# Tuning a minibinder against a Thermodesulfatator hydrogenase maturation protease

The target is a hydrogenase maturation protease from Thermodesulfatator, possibly just one domain of it. The site is a mostly helical surface with flanking loops, and the binder is a 64-residue helical miniprotein.

Target: MNKKTILIGIGNPYLQDDRAGLVVVSRLREMSCPWDLEELYTTGLEVLDKIRGYDEAIIIDAAQWGKEPGTIIELSGEDLRLPHVSSVNTHAMTLGHIIEVGYVAFPEEMPKKLTAYLIEAEKLDEFSYEMSPRVKTAIEKLVSFLEKRWKT

Starting binder: SEDEYERLFEELKAFEVMKDDEEARRAFLRYLRRAAEENGGKNPRFRKFIELVIRLVELFAEEQ

All structures and binding effects here are computed predictions, not bench measurements.

The binder's first helix faces target Leu45, Asp49 and Arg52, while its third runs along the stretch from target Thr94 to Pro107. Changes always refer to the binder. Each mutant is built on, and compared with, the best design so far, called the parent sequence.

## p.Glu6Gln + p.Glu16Val + p.Phe49Ile

This mutant ranks far worse than the parent sequence and cannot be placed reliably on the target. Gln6 cannot keep Glu6's salt bridge to target Arg52, Val16 cannot make Glu16's hydrogen bond to the target Leu45 backbone, and Ile49 reshapes the contact with target Val101 and Ala105. Any of these could contribute.

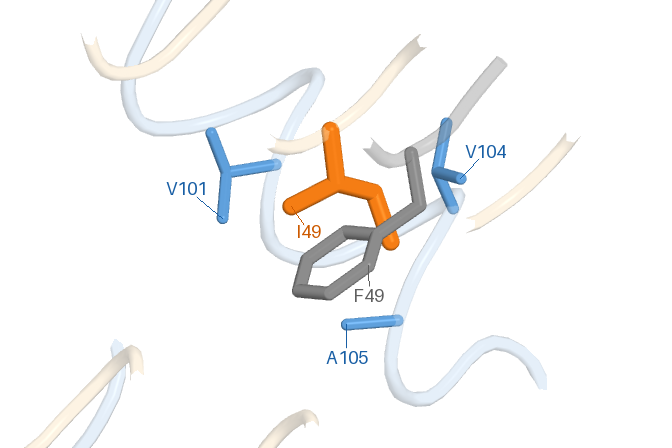
p.Phe49Ile near target Val101, Val104 and Ala105, with the old side chain gray, the new one orange and target residues blue. Each close-up shows one of several predicted models, with close polar atoms joined by dashes; a bond that most other predictions lack is treated as absent in the text.

## p.Asp3Glu + p.Phe9Trp + p.Leu12Phe

The mutant underperforms badly in silico, with no dependable binding geometry. Binder Asp3 has no consistent target contact, but Phe9 and Leu12 both rest against target Leu45, and Phe9 also meets Leu48 and Phe106. Enlarging both may overcrowd this hydrophobic patch.

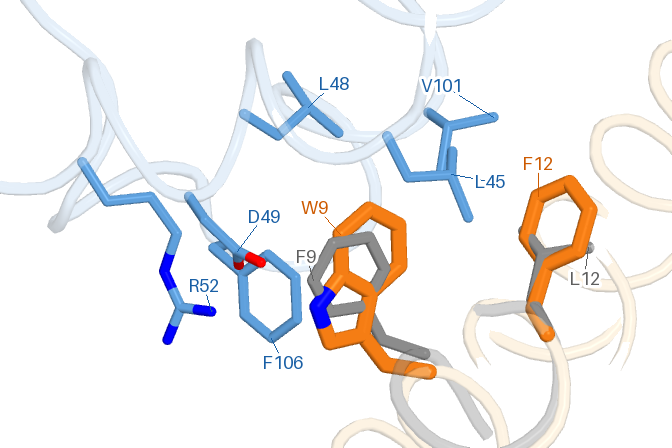
p.Phe9Trp and p.Leu12Phe around target Leu45, Leu48 and Phe106.

## p.Lys48His + p.Leu52Asn + p.Leu59Phe

These changes are predicted to diminish binding sharply, and the docking becomes uncertain. Binder Leu52 normally covers target Glu100, Val101 and Val104, a largely nonpolar contact that probably suits asparagine poorly. Replacing Lys48 beside target Val104 and Leu59 beside Met93 and His97 with rings may add to the cost.

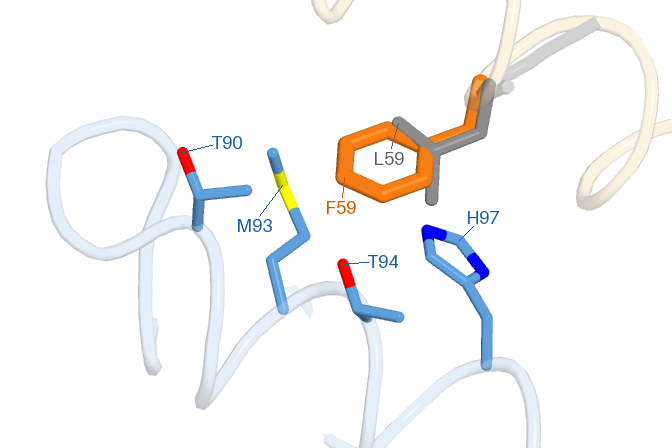
p.Leu59Phe beside target Met93, Thr94 and His97.

## p.Glu6Arg + p.Phe49Leu + p.Leu59Met

The ranking is essentially unchanged, so the parent sequence stays. Arg6 gives up the salt bridge to target Arg52 and only grazes Phe106. Leu49 keeps target Val101 and Ala105 and adds Val104, while Met59 adds Thr94 to Met93 and His97. The extra packing may offset the lost bridge, or neither may matter much.

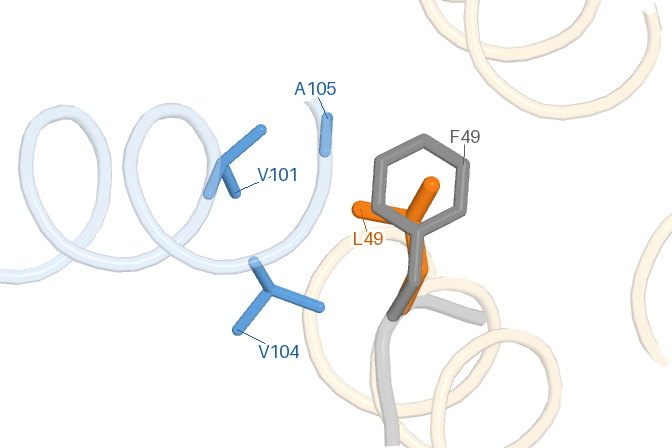
p.Phe49Leu with target Val101, Val104 and Ala105.

## p.Glu6Trp + p.Arg45Val + p.Leu59Ala

This combination ranks much worse and yields no trustworthy complex. Binder Arg45 hydrogen-bonds to the backbone of target Val104 and Ala105, which a valine side chain cannot do. Ala59 is probably too short to cover target Met93 and His97, and Trp6 removes the charge paired with Arg52.

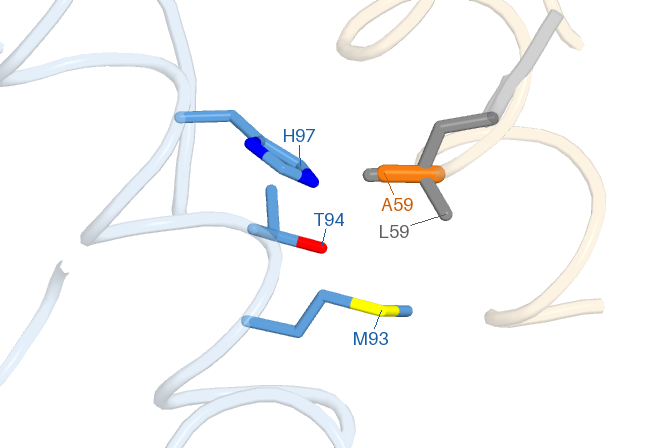
p.Leu59Ala near target Met93, Thr94 and His97.

## p.Glu6Val + p.Phe49Val

Predicted binding falls steeply. Val6 loses the bridge to target Arg52, and Val49 touches Val104 and Ala105 but no longer Val101. Binder Phe9 trades target Leu45 and Leu48 for Val101 and Ala105, suggesting that it shifts toward space the smaller valine leaves empty.

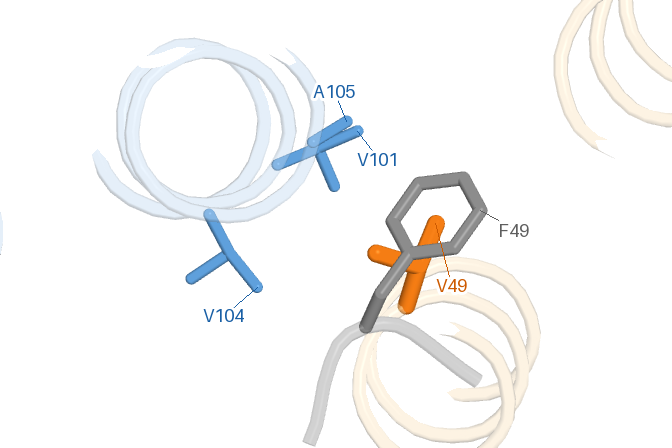
p.Phe49Val facing target Val101, Val104 and Ala105.

## p.Lys13Asp + p.Leu59Val

The pair underperforms the parent sequence by a wide margin. Binder Lys13 forms a salt bridge with target Asp49, whereas Asp13 puts like charges together, a plausible penalty. Val59 exchanges target Met93 for Thr94. Farther along, binder Arg45 loses its hydrogen bond to Ala105 and its contact with Pro107.

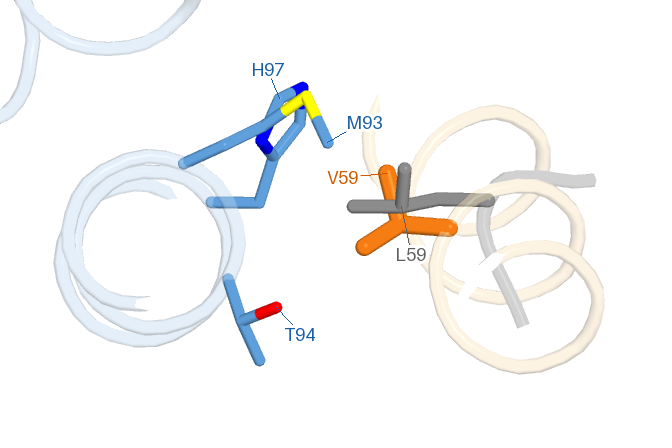
p.Leu59Val next to target Met93, Thr94 and His97.

## p.Phe9Tyr + p.Leu59Ile

This mutant ranks better and becomes the parent sequence. Tyr9 keeps the ring against target Leu48 and Phe106 and adds hydrogen bonds to Asp49 and the Leu45 backbone. Ile59 retains target Met93 and His97, and binder Phe60 now reaches Leu45. A hydroxyl finding polar partners beside a hydrophobic patch is the likeliest explanation, although neither change is tested alone.

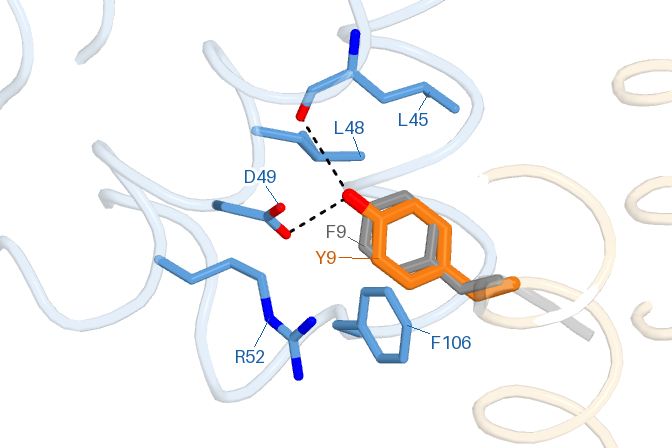
p.Phe9Tyr among target Leu45, Leu48, Asp49 and Phe106.

## p.Arg45Leu + p.Arg55Met

These changes rank far worse. Met55 lies against target His97 just as Arg55 does, but Leu45 keeps none of Arg45's contacts with target Val104, Ala105 and Pro107. Binder Lys48 also loses its hold on target Glu100 and Val104. The missing backbone hydrogen bonds at binder position 45 are the main suspect.

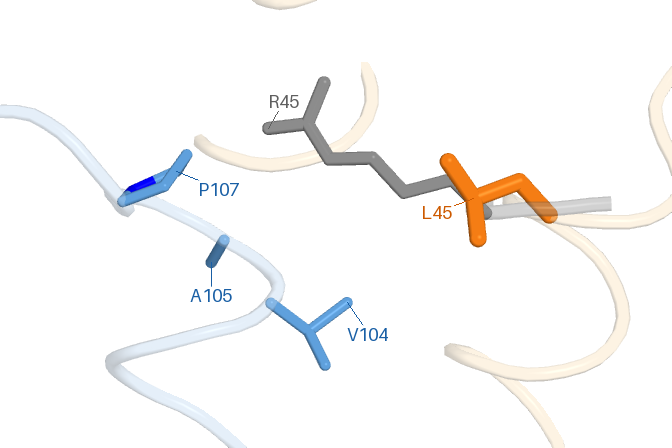
p.Arg45Leu near target Val104, Ala105 and Pro107.

## p.Tyr5Phe + p.Phe49Leu + p.Glu63Gln

The trio is predicted to boost binding, and all three carry forward. Phe5 still meets target Ala105, and Gln63 preserves the hydrogen bond to Thr94. Leu49 adds target Val104 to Val101 and Ala105, possibly a better fit to these small hydrophobic residues. However, it also appeared in a neutral mutant, so the contacts do not settle the credit.

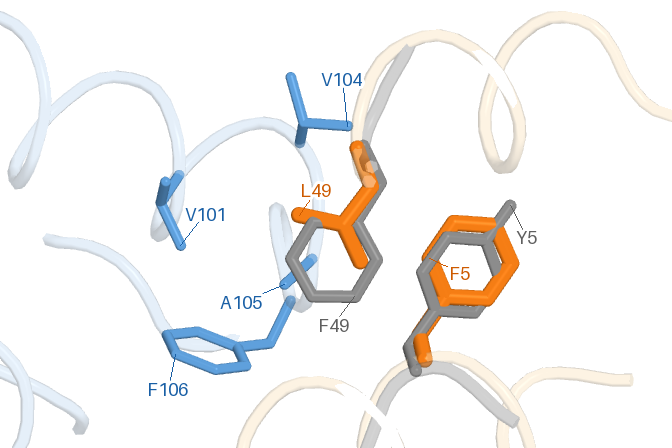
p.Phe49Leu and p.Tyr5Phe with target Val101, Val104, Ala105 and Phe106.

## p.Glu6Arg + p.Lys48Arg + p.Phe60Trp

This mutant outperforms the parent sequence in silico and replaces it. Arg48 keeps target Val104 and forms a salt bridge with Glu100. Trp60 sits against target Leu45, which Phe60 only skims. Arg6 swaps its salt-bridge partner from target Arg52 to Glu109, though Arg52's like charge remains close. Binder Gln63 also gains Thr90. The benefit may be shared among these contacts.

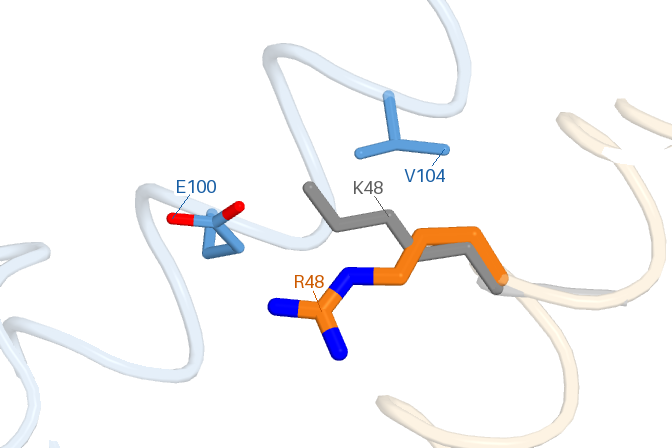
p.Lys48Arg beside target Glu100 and Val104.

## p.Arg6Phe + p.Lys13Glu + p.Leu56Lys

The mutant ranks far below the parent sequence, and its position on the target is unresolved. Glu13 would face target Asp49 with a like charge, while Lys56 brings a charge to where leucine meets hydrophobic Ile98. Phe6 also forfeits the bridge to target Glu109.

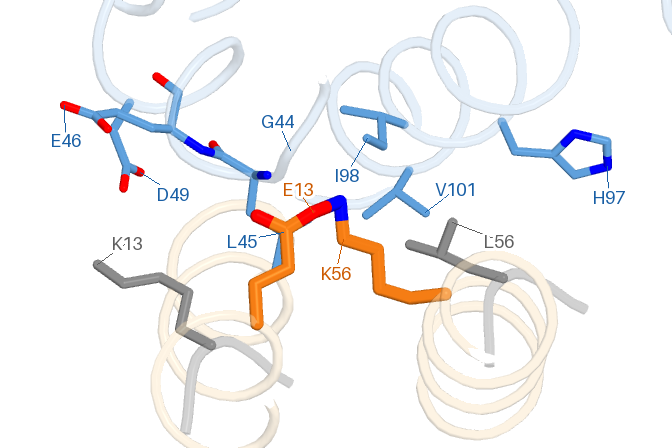
p.Lys13Glu and p.Leu56Lys, laid onto the earlier design's pose, near target Leu45, Asp49 and Ile98.

## p.Lys13Gln + p.Arg45Tyr

Together these are predicted to diminish binding greatly. Gln13 keeps target Leu45 but reduces the Asp49 salt bridge to a hydrogen bond, and binder Tyr9 loses its packing against Asp49. Tyr45 merely brushes target Val104, without arginine's backbone hydrogen bonds. Either substitution could be responsible.

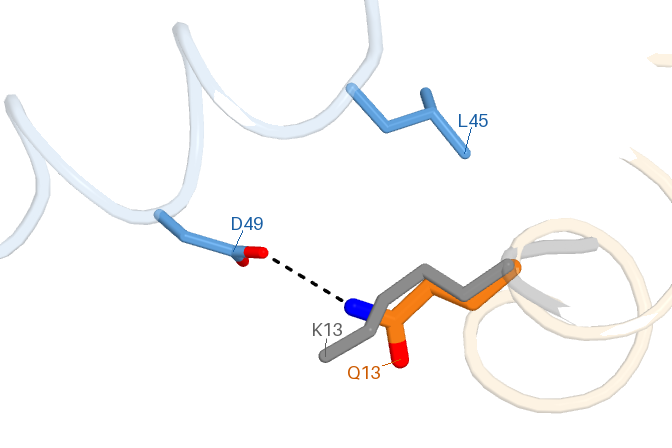
p.Lys13Gln with target Leu45 and Asp49.

## p.Tyr9Leu + p.Glu16Tyr + p.Ile59Pro

This set underperforms heavily and produces no credible docking. Binder Tyr9 and Glu16 both hydrogen-bond to the target Leu45 backbone, and both are replaced. Proline, which lacks a backbone NH, may also distort the third helix where it meets target Met93 and His97.

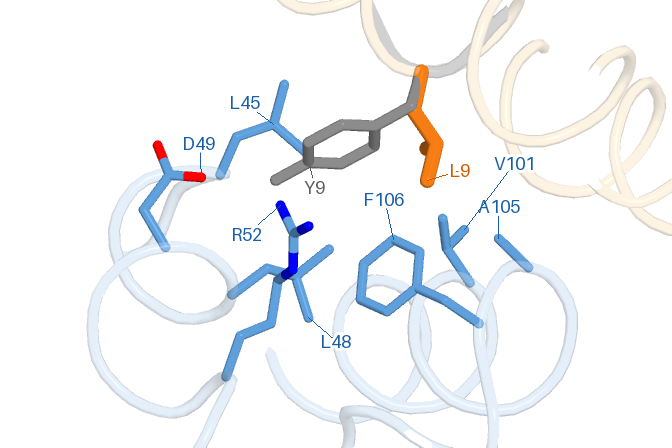
p.Tyr9Leu near target Leu45, Leu48, Asp49 and Phe106.

## p.Asp3Arg + p.Ala36Arg + p.Ile59Met

The mutant ties with the parent sequence and is not kept. Binder positions 3 and 36 make no lasting target contact before or after. Met59 holds target Met93 and His97 and adds Thr94, again with no evident gain.

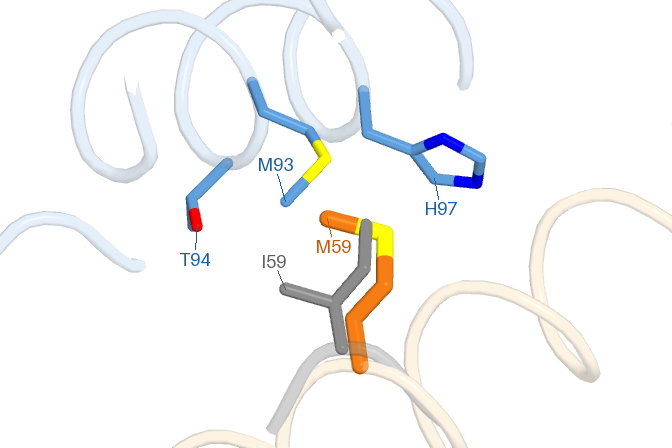
p.Ile59Met against target Met93, Thr94 and His97.

## p.Arg6Glu + p.Asn39Val + p.Arg55Ser

The ranking hardly moves, and the parent sequence stands. Glu6 regains the bridge to target Arg52 but sits near Glu109, mirroring arginine's compromise between the two charges. Ser55 hydrogen-bonds to target His97 instead of lying against it. Binder position 39 stays clear of the interface.

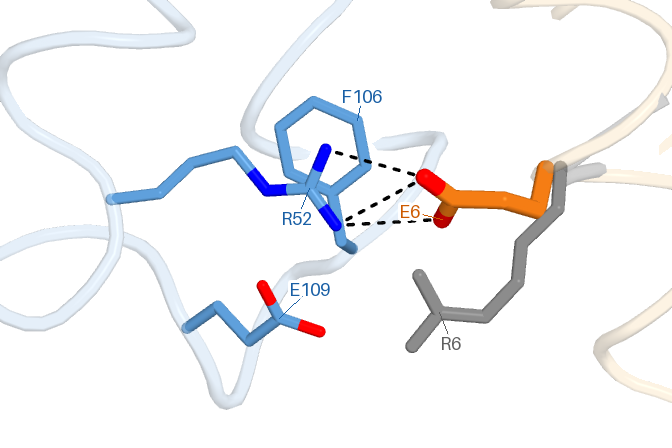
p.Arg6Glu with target Arg52, Phe106 and Glu109.

## p.Tyr9Ile + p.Leu49Phe + p.Leu56Pro

A large drop in ranking follows, with no reliable placement. Ile9 lacks the hydroxyl that reaches target Asp49 and the Leu45 backbone, and Pro56 may kink the helix opposite Ile98. Phe49, by target Val101 and Ala105, is a weaker suspect because earlier parent sequences accommodate it.

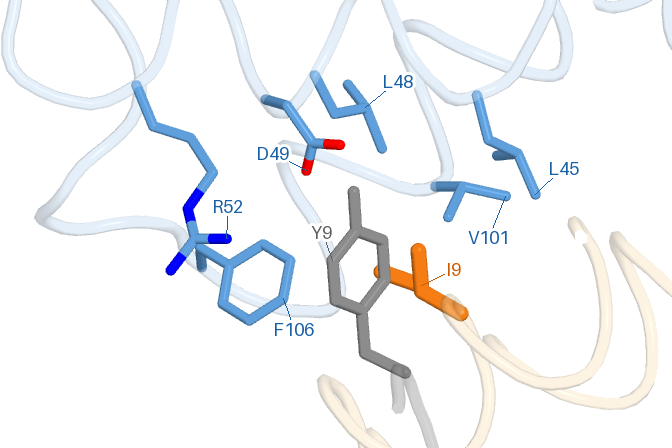
p.Tyr9Ile near target Leu45, Leu48, Asp49 and Phe106.

## p.Arg6Lys + p.Arg55Ser

This pair performs about the same in silico and is not adopted. Lys6 drops the bridge to target Glu109 and only brushes Phe106, while Ser55 makes just slight contact with His97. Neither arginine therefore seems essential.

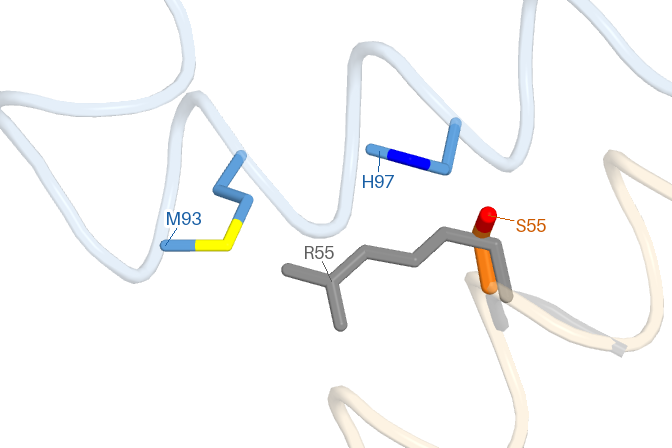
p.Arg55Ser near target Met93 and His97.

## p.Phe5Ile + p.Arg45Trp + p.Leu56Ile

The mutant ranks much worse than the parent sequence. Ile5 contacts target Ala105 and Ile56 adds His97 to Ile98, but Trp45 only grazes Val104 and makes none of arginine's hydrogen bonds. Binder Trp60 also loses target Leu45, and Tyr9 its packing against Asp49. Losing Arg45 is again a plausible cause, though it is never changed alone.

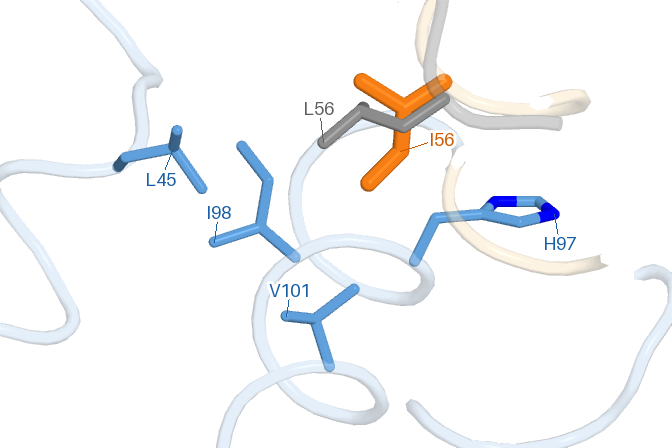
p.Leu56Ile with target His97, Ile98 and Val101.

## The resulting design

The best design carries p.Tyr5Phe + p.Glu6Arg + p.Phe9Tyr + p.Lys48Arg + p.Phe49Leu + p.Leu59Ile + p.Phe60Trp + p.Glu63Gln. It ranks far better than the starting binder, and its interface is predicted with confidence.

Final binder: SEDEFRRLYEELKAFEVMKDDEEARRAFLRYLRRAAEENGGKNPRFRRLIELVIRLVEIWAEQQ

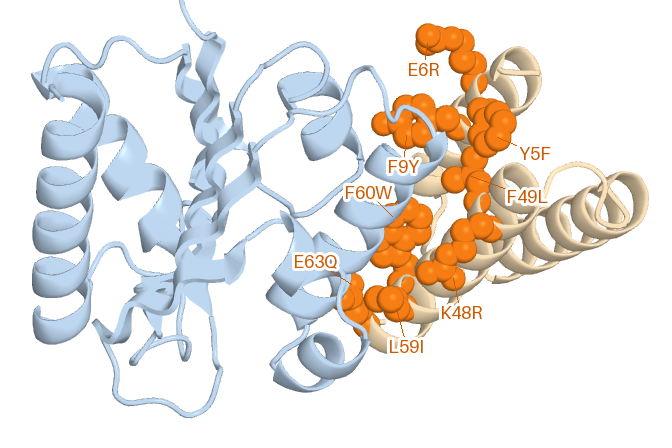
The final complex, target pale blue and binder pale orange, with side chains that differ from the start as orange spheres.

## What this target wants from a binder

Since changes come in groups, these preferences are inferences. Around target Leu45 and Asp49, the predictions favor binder Tyr9 for its ring and hydroxyl, Lys13 for its positive charge, Glu16 for its backbone hydrogen bond, and Leu12 and Trp60 for hydrophobic cover.

Along the third helix, they favor Arg45 reaching the backbone of target Val104 and Ala105; every mutant replacing it ranks far worse. Binder Arg48 pairs with target Glu100, and leucines at 49, 52 and 56 cover target Ile98, Val101 and Val104. Binder position 59 accepts isoleucine, leucine or methionine against target Met93 and His97, and Gln63 offers a polar partner for Thr94. Binder positions 6 and 55 look more forgiving, with either charge accepted at 6 and serine at 55.

The predictions argue against acidic residues facing target Asp49, polar or charged replacements for binder Leu52 and Leu56, very short side chains at binder positions 49 and 59, enlarging positions 9 and 12 together, and proline in the third helix.